Substitutions in a minibinder against a cyclic nucleotide-binding protein

The target was a cyclic nucleotide-binding domain-containing protein from Pseudomonadota.

Target sequence: MRAPFLTTEILRDAPRQSFQAGDRVILCGQPTDRAYLVSKGSLINVSTRQVWKAGEVVSLTGFLALEEYIHDIEAVADTTTVLIQRSLFRMASDRENRMTWPLSVCLASAATAVIAS

Starting binder sequence: QNFSSEFLIELFDDIFAEFVYSNKKTLDKLIEKIKSKLKKYAEENPEDREEIERLAEKLIEKAKRRKKKL

Predicted structure:
């Protein structure tokens, strides 16, 4: 999913990680302390087959609502990701609109609460 | 058109890609949960109430359309 408030300027100093095709990028049970933005290449959810391309944030609903990722995510091709700390993600969303972060968490929490009940 | 509104609407579509809502009862629970959470947010932030109500209408309509396809 795209998050246009994550601009090149905001992400300038965020760390990058590179992966080869077939590498596991996110593991089920991994903490959601960082979001993953695809800068080059492509990632896939092994279970759902959902695909993320350059410019997209991986498993954004899980990142917003859960303490841990619930899916294994794999590189389809050689891929580079930007690692975005939760505090940076929130600051970027707040700059765009003060309602973005609280409403995003609200919607993601509603979705996960219904599934858990 | 508010940018955060566009992002929130797309996030709502992404929820259906990440989570499976396989029956009408589960979608009814989601609709009621969204209404409840957005109503509470609007009560705590009265200056935003009109924008929150517009967003709620759009999201509930999208959920009802998906429910019809089940």
């Amino acid at each position: 999913m795209r998050a246009p408030f994550l601009t090149t300027e905001i992400l300038r100093d965020a760390p990058r990680q590179s992966f080869q095709a077939g590498d596991r990028v996110i593991l089920c049970g991994q903490p959601t302390d960082r979001a993953y933005l695809v800068s080059k290449g492509s990632l896939i959810n092994v279970s759902t087959r959902q695909v993320w391309k350059a410019g997209e944030v991986v498993s954004l609903t899980g990142f917003l609502a859960l303490e841990e990722y619930i899916h294994d995510i794999e590189a389809v091709a050689d891929t580079t990701t930007v690692l975005i700390q939760r505090s940076l993600f929130r600051m970027a969303s707040d700059r765009e609109n003060r309602m973005t972060w609280p409403l995003s968490v609200c919607l993601a929490s509603a979705a996960t609460a219904v599934i858990a009940s | 058109q508010n940018f955060s509104s566009e992002f929130l609407i797309e996030l709502f579509d992404d929820i259906f890609a990440e989570f499976v809502y396989s029956n009408k009862k589960t979608l009814d629970k989601l609709i009621e949960k969204i209404k409840s959470k957005l109503k509470k947010y609007a009560e705590e932030n009265p200056e935003d109430r009109e924008e929150i109500e517009r967003l709620a209408e759009k999201l509930i309509e999208k959920a009802k359309r998906r429910k019809k396809k089940l």

All structures and outcomes here were predicted by computation, and none was measured in an experiment.

1. With lysine in place of Glu10 and asparagine in place of Asp14, both in the binder's first helix, the variant ranked better and became the parent sequence. Both positions stayed near the target's Met1, although Asn14 lacked the aspartate's hydrogen bond to target Gln50. Elsewhere, binder Ser5 gained hydrogen bonds to target Glu96 and Thr100. Shedding negative charge may have helped, but neither substitution was tested alone.

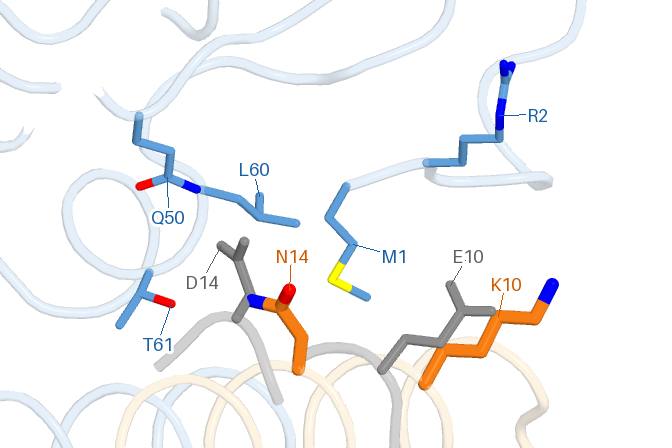
Lysine in place of Glu10 and asparagine in place of Asp14, near target Met1, Arg2 and Gln50, with old side chains gray, new ones orange and target residues blue. Here and below, any dashes link polar atoms that lie close in one sampled model; the description keeps to bonds found in a majority of the models.

2. Tyrosine in place of Phe19, in the loop after the binder's first helix, ranked worse. The ring still lay against target Val114 and Ile115, but traded packing on Ala111 for a hydrogen bond to its backbone. Binder Ser5 also lost its bond to target Thr100. In this parent sequence, the new bond apparently did not repay those losses.

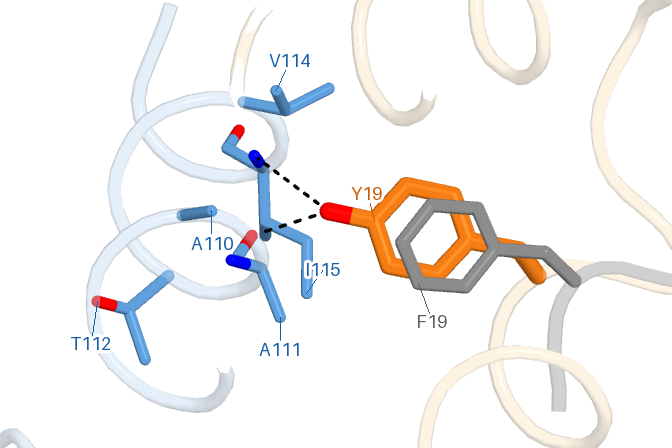
Tyrosine in place of Phe19, with target Ala111, Val114 and Ile115.

3. A variant carrying isoleucine in place of Lys33, in the binder's second helix, and tryptophan in place of Ile52, in its third, ranked far worse. Ile33 kept the lysine's contact with target Ala110 but not Val114, while Trp52 reached beyond target Met99 to Leu103. Binder Glu51 lost touch with Met99, so the bulky tryptophan may have disturbed its neighbors, though either substitution could have been responsible.

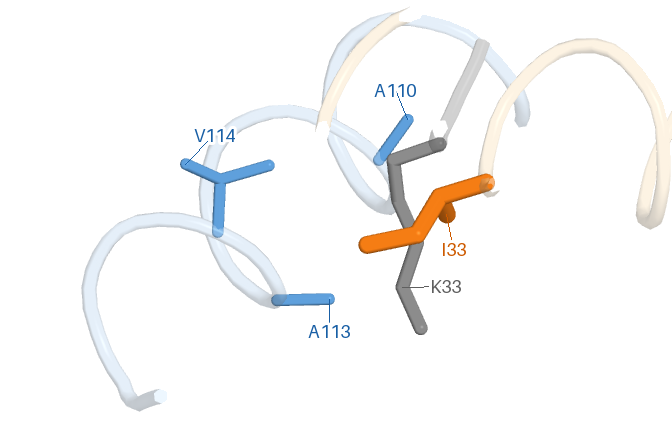
Isoleucine in place of Lys33, with target Ala110, Ala113 and Val114.

4. Leucine in place of binder Phe19 produced a worse ranking. The phenylalanine had spanned target Ala111, Val114 and Ile115, whereas leucine reached only Ile115. The smaller side chain probably left part of this hydrophobic patch uncovered.

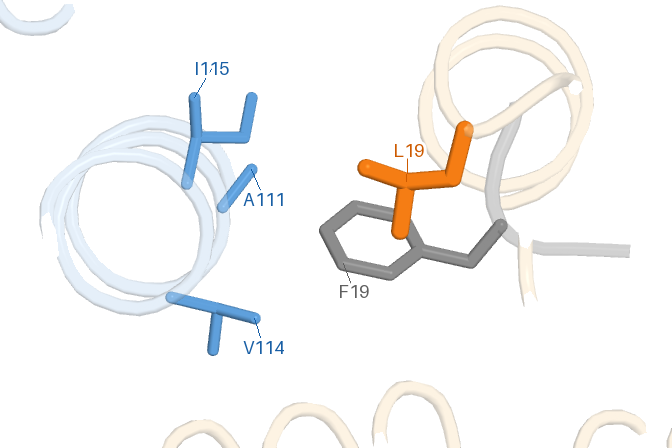
Leucine in place of Phe19, with target Ala111, Val114 and Ile115.

5. The binder ranked worse with asparagine in place of Lys10 and alanine in place of Tyr41. Lys10 had only grazed target Met1, and Asn10 made no lasting contact. In the second helix, Tyr41 had covered target Pro102, Leu103 and Cys106, but alanine merely brushed Leu103. That lost packing was the likelier cause, although the pairing left it unproven.

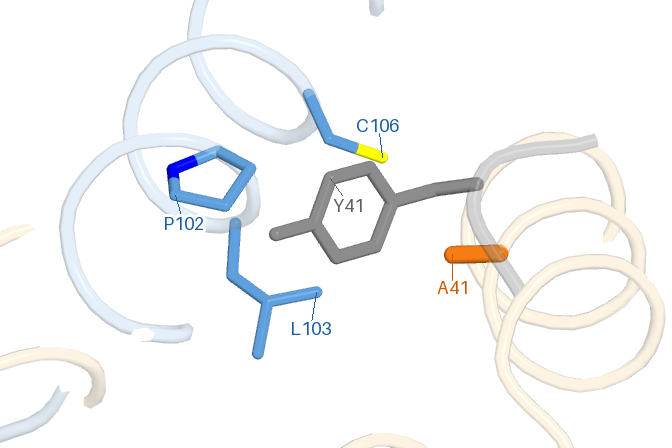
Alanine in place of Tyr41, with target Pro102, Leu103 and Cys106.

6. Tyrosine in place of Lys33 and leucine in place of Lys37, a turn apart on the binder's second helix, ranked far worse. Both still touched target Ala110, but position 33 moved from target Val114 to Ala113, and position 37 from Ser109 to Cys106. These modest shifts did not explain so large a drop. Long, flexible side chains with charged tips may have suited this edge better than hydrophobic ones.

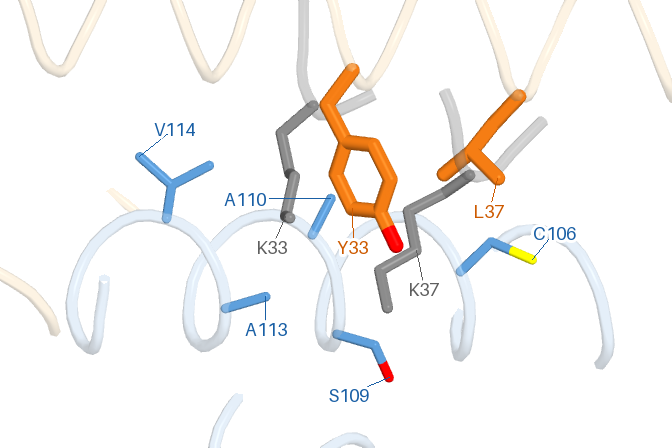
Tyrosine in place of Lys33 and leucine in place of Lys37, with target Cys106, Ser109, Ala110, Ala113 and Val114.

7. Next came tyrosine in place of binder Phe12 and glutamine in place of Glu51, which together ranked worse. Position 12, in the first helix, lost a marginal contact with target Leu107. In the third helix, Gln51 rested on target Met99 as the glutamate had. The contacts offered no clear explanation.

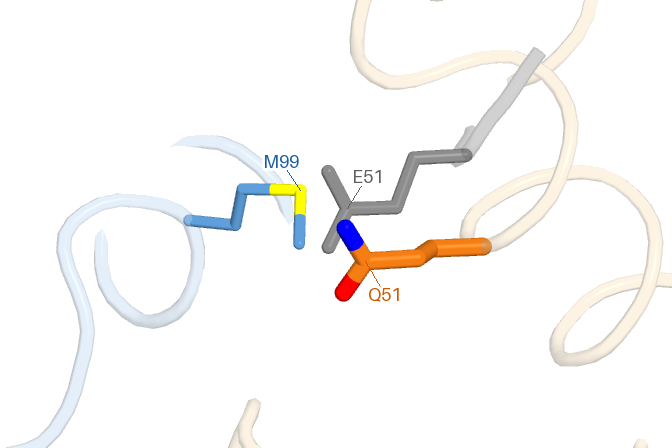
Glutamine in place of Glu51, with target Met99.

8. Glutamate in place of binder Lys33, combined with leucine in place of Tyr41, ranked about level with the parent sequence and was not kept. Glu33 preserved the packing on target Ala110 and Val114 despite its opposite charge. Leu41 covered the tyrosine's patch and added target Met99. This suggested that neither a positive charge at 33 nor a ring at 41 was essential.

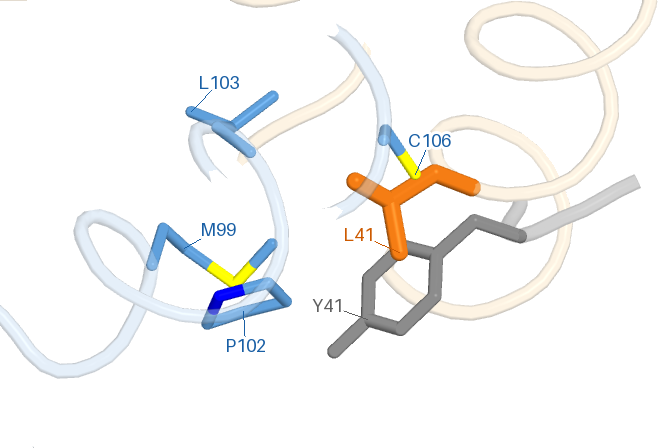
Leucine in place of Tyr41, with target Met99, Pro102, Leu103 and Cys106.

9. Glutamine in place of Leu8, in the binder's first helix, ranked worse. Leucine had packed against target Leu103, Ser104 and Leu107, while glutamine hydrogen-bonded to Thr100 instead. The binder shifted on the target, and its Phe3 left target Asn97, Met99 and Leu103. A polar amide seemed a poor replacement for a hydrophobic anchor.

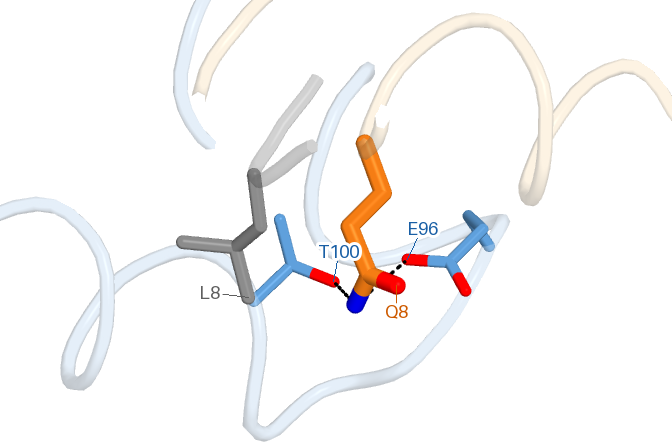
Glutamine in place of Leu8, with target Glu96 and Thr100 and the old binder overlaid on the new pose.

10. A worse ranking followed from serine in place of binder Leu8 together with tryptophan in place of Glu51. Ser8 gave up the leucine's packing for hydrogen bonds to target Glu96 and Thr100. Trp51 spread from target Met99 onto Glu96, Asn97 and Thr100. The binder shifted much as it had with Gln8, which pointed to the missing leucine without clearing the tryptophan.

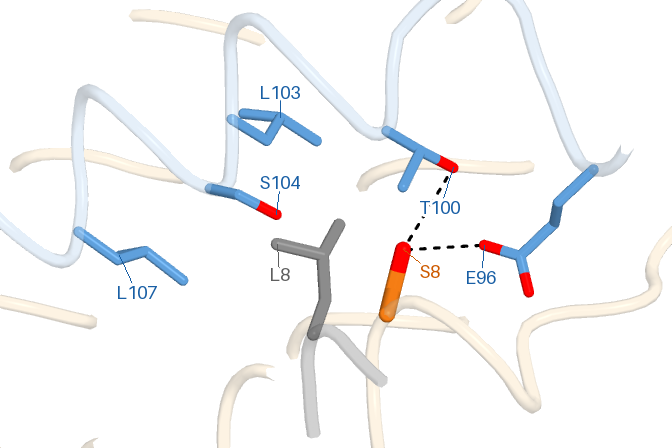
Serine in place of Leu8, with target Glu96, Thr100, Leu103, Ser104 and Leu107.

11. Asparagine in place of binder Glu6, paired with leucine in place of Phe19, ranked worse. Position 6, in the first helix, lost faint contacts with target Pro4 and Glu96, and Leu19 again held only target Ile115. Since that leucine had ranked worse alone, it may have accounted for the result.

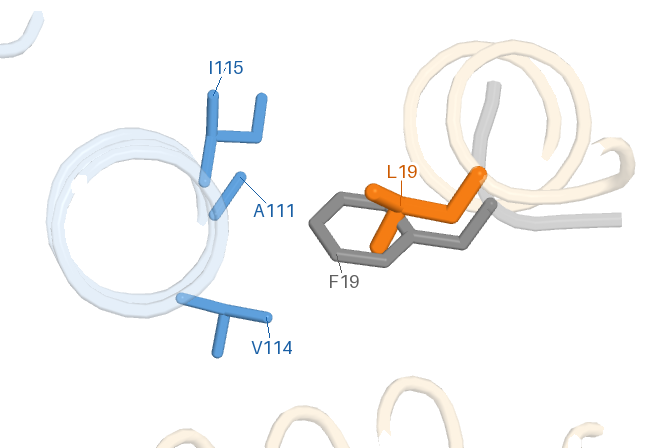
Leucine in place of Phe19, with target Ala111, Val114 and Ile115.

12. With histidine in place of Phe7, in the first helix, the binder ranked worse. Phenylalanine had nestled among target Met1, Ala3, Pro4, Phe5, Leu60, Thr100 and Ser104, while histidine packed only against Pro4 and Glu96. The smaller, more polar ring probably filled this largely hydrophobic pocket poorly.

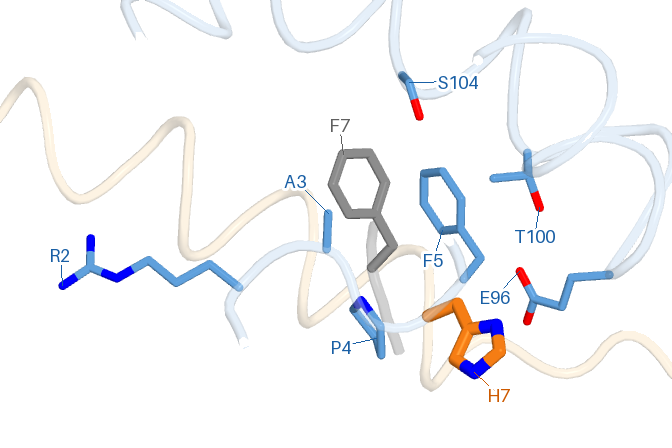
Histidine in place of Phe7, with target Ala3, Pro4, Phe5, Glu96, Thr100 and Ser104.

13. Leucine in place of binder Phe7 also ranked worse. It kept target Phe5, Thr100 and a backbone hydrogen bond to Glu96, and reached Phe89, but lost the rest of the pocket. Hydrophobicity alone was apparently insufficient without the breadth of a phenyl ring.

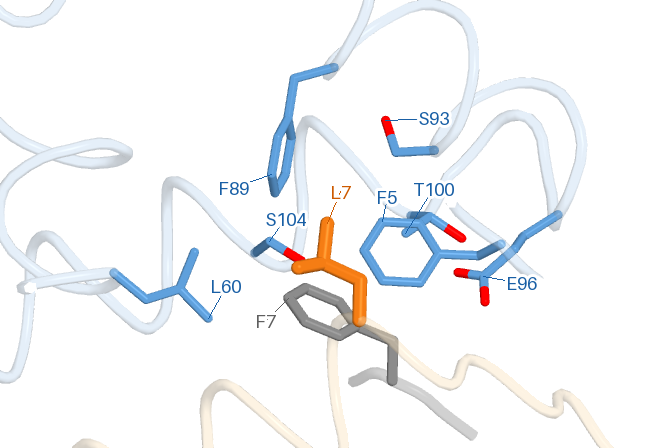
Leucine in place of Phe7, with target Phe5, Leu60, Phe89, Glu96 and Thr100.

14. Methionine in place of Phe3, near the start of the binder's first helix, left the ranking essentially unchanged and was not carried forward. It retained target Met99 but lost Asn97 and Leu103. The ring's additional contacts seemed to contribute little.

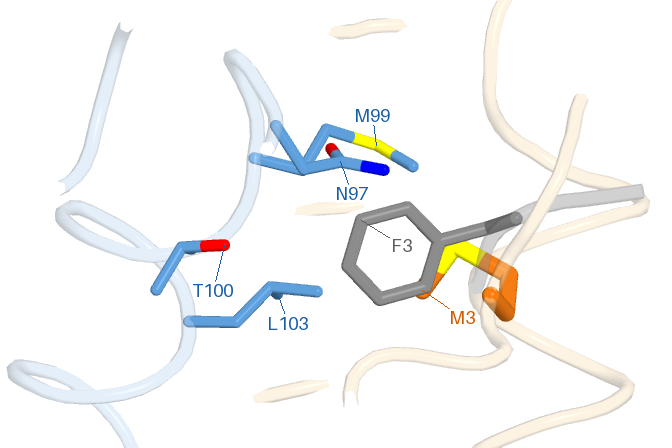
Methionine in place of Phe3, with target Asn97, Met99, Thr100 and Leu103.

15. The variant with glutamate in place of binder Phe7 and arginine in place of Ile52 ranked far worse. It could not be placed reliably on the target, so its contacts were unknown. Charges had replaced hydrophobic side chains in the Phe7 pocket and against target Met99, and either could plausibly have disrupted the interface.

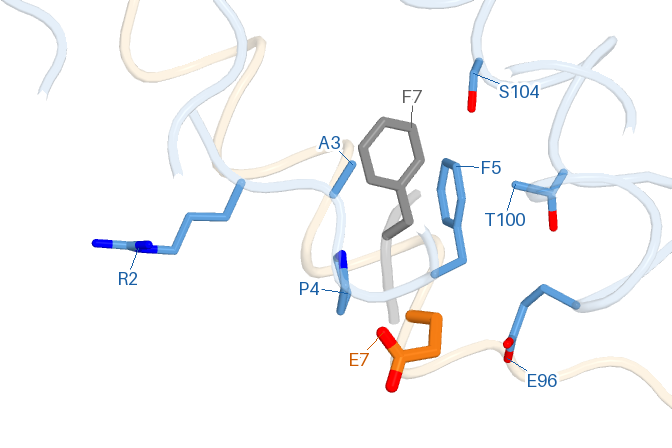
Glutamate in place of Phe7, with target Ala3, Pro4, Phe5, Glu96, Thr100 and Ser104.

16. Leucine in place of Ser4, in the binder's first helix, ranked better and became the new parent sequence. Serine had scarcely reached target Asn97, whereas leucine packed against Asn97, Met99, Thr100 and Leu103. Binder Phe3 yielded that surface and moved onto target Phe5 and Glu96. The gain probably came from having hydrophobic side chains on both patches.

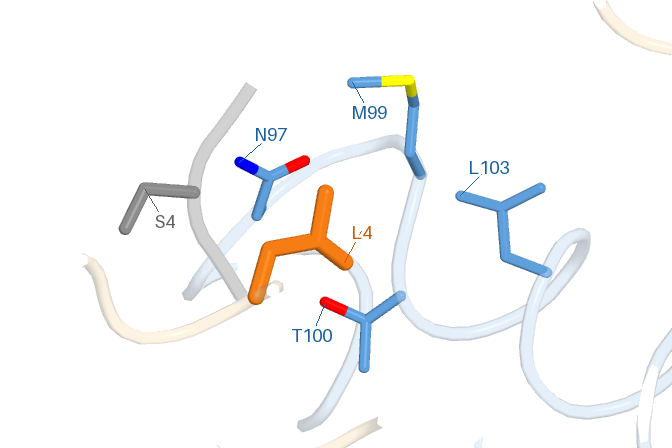
Leucine in place of Ser4, with target Asn97, Met99, Thr100 and Leu103.

17. Tyrosine in place of binder Phe19, now in the Leu4 parent sequence, ranked about the same and was not kept. Here either ring packed against target Thr61, Thr112 and Ile115. Unlike in variant 2, tyrosine preserved the phenylalanine's contacts, suggesting that the hydroxyl's cost depended on how the loop sat.

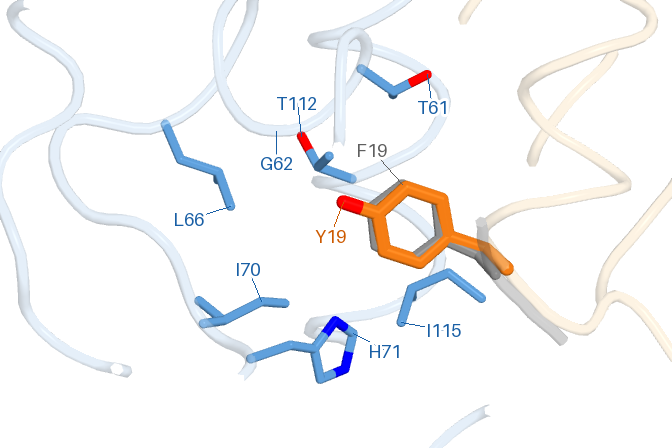
Tyrosine in place of Phe19, with target Thr61, Thr112 and Ile115.

The best design was variant 16, with leucine in place of Ser4, lysine in place of Glu10 and asparagine in place of Asp14. It ranked far better than the starting binder, and its interface was predicted with confidence.

Final binder sequence: QNFLSEFLIKLFDNIFAEFVYSNKKTLDKLIEKIKSKLKKYAEENPEDREEIERLAEKLIEKAKRRKKKL

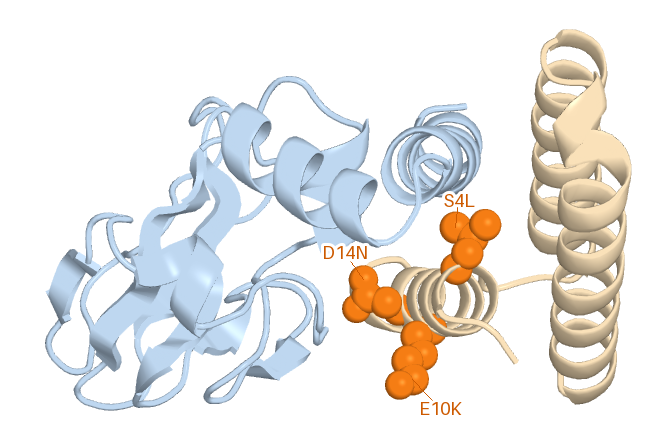
The final complex, with the target pale blue, the binder pale orange and side chains that differ from the start as orange spheres.

Against this target, the predictions favored a hydrophobic face on the binder's first helix. That meant phenylalanine at 7, in the pocket lined by target Met1, Phe5 and Thr100, and leucines at 4 and 8, along the target surface from Asn97 to Ser104. Binder Leu11 and Ile15, never varied, extended this face toward target Leu107. Lys10 and Asn14 were favored as a pair over acidic residues.

Beyond that helix, the predictions favored an aromatic ring at binder position 19 against target Ile115, with phenylalanine the more dependable choice. Position 41 appeared to need enough bulk to cover target Pro102 and Leu103. Evidence from paired substitutions supported long, charged side chains at 33 and 37, beside target Ala110, and keeping Ile52 against target Met99. The changes to avoid were polar residues at 7 or 8, smaller side chains at 7 or 19, and hydrogen bonds gained at the expense of hydrophobic packing.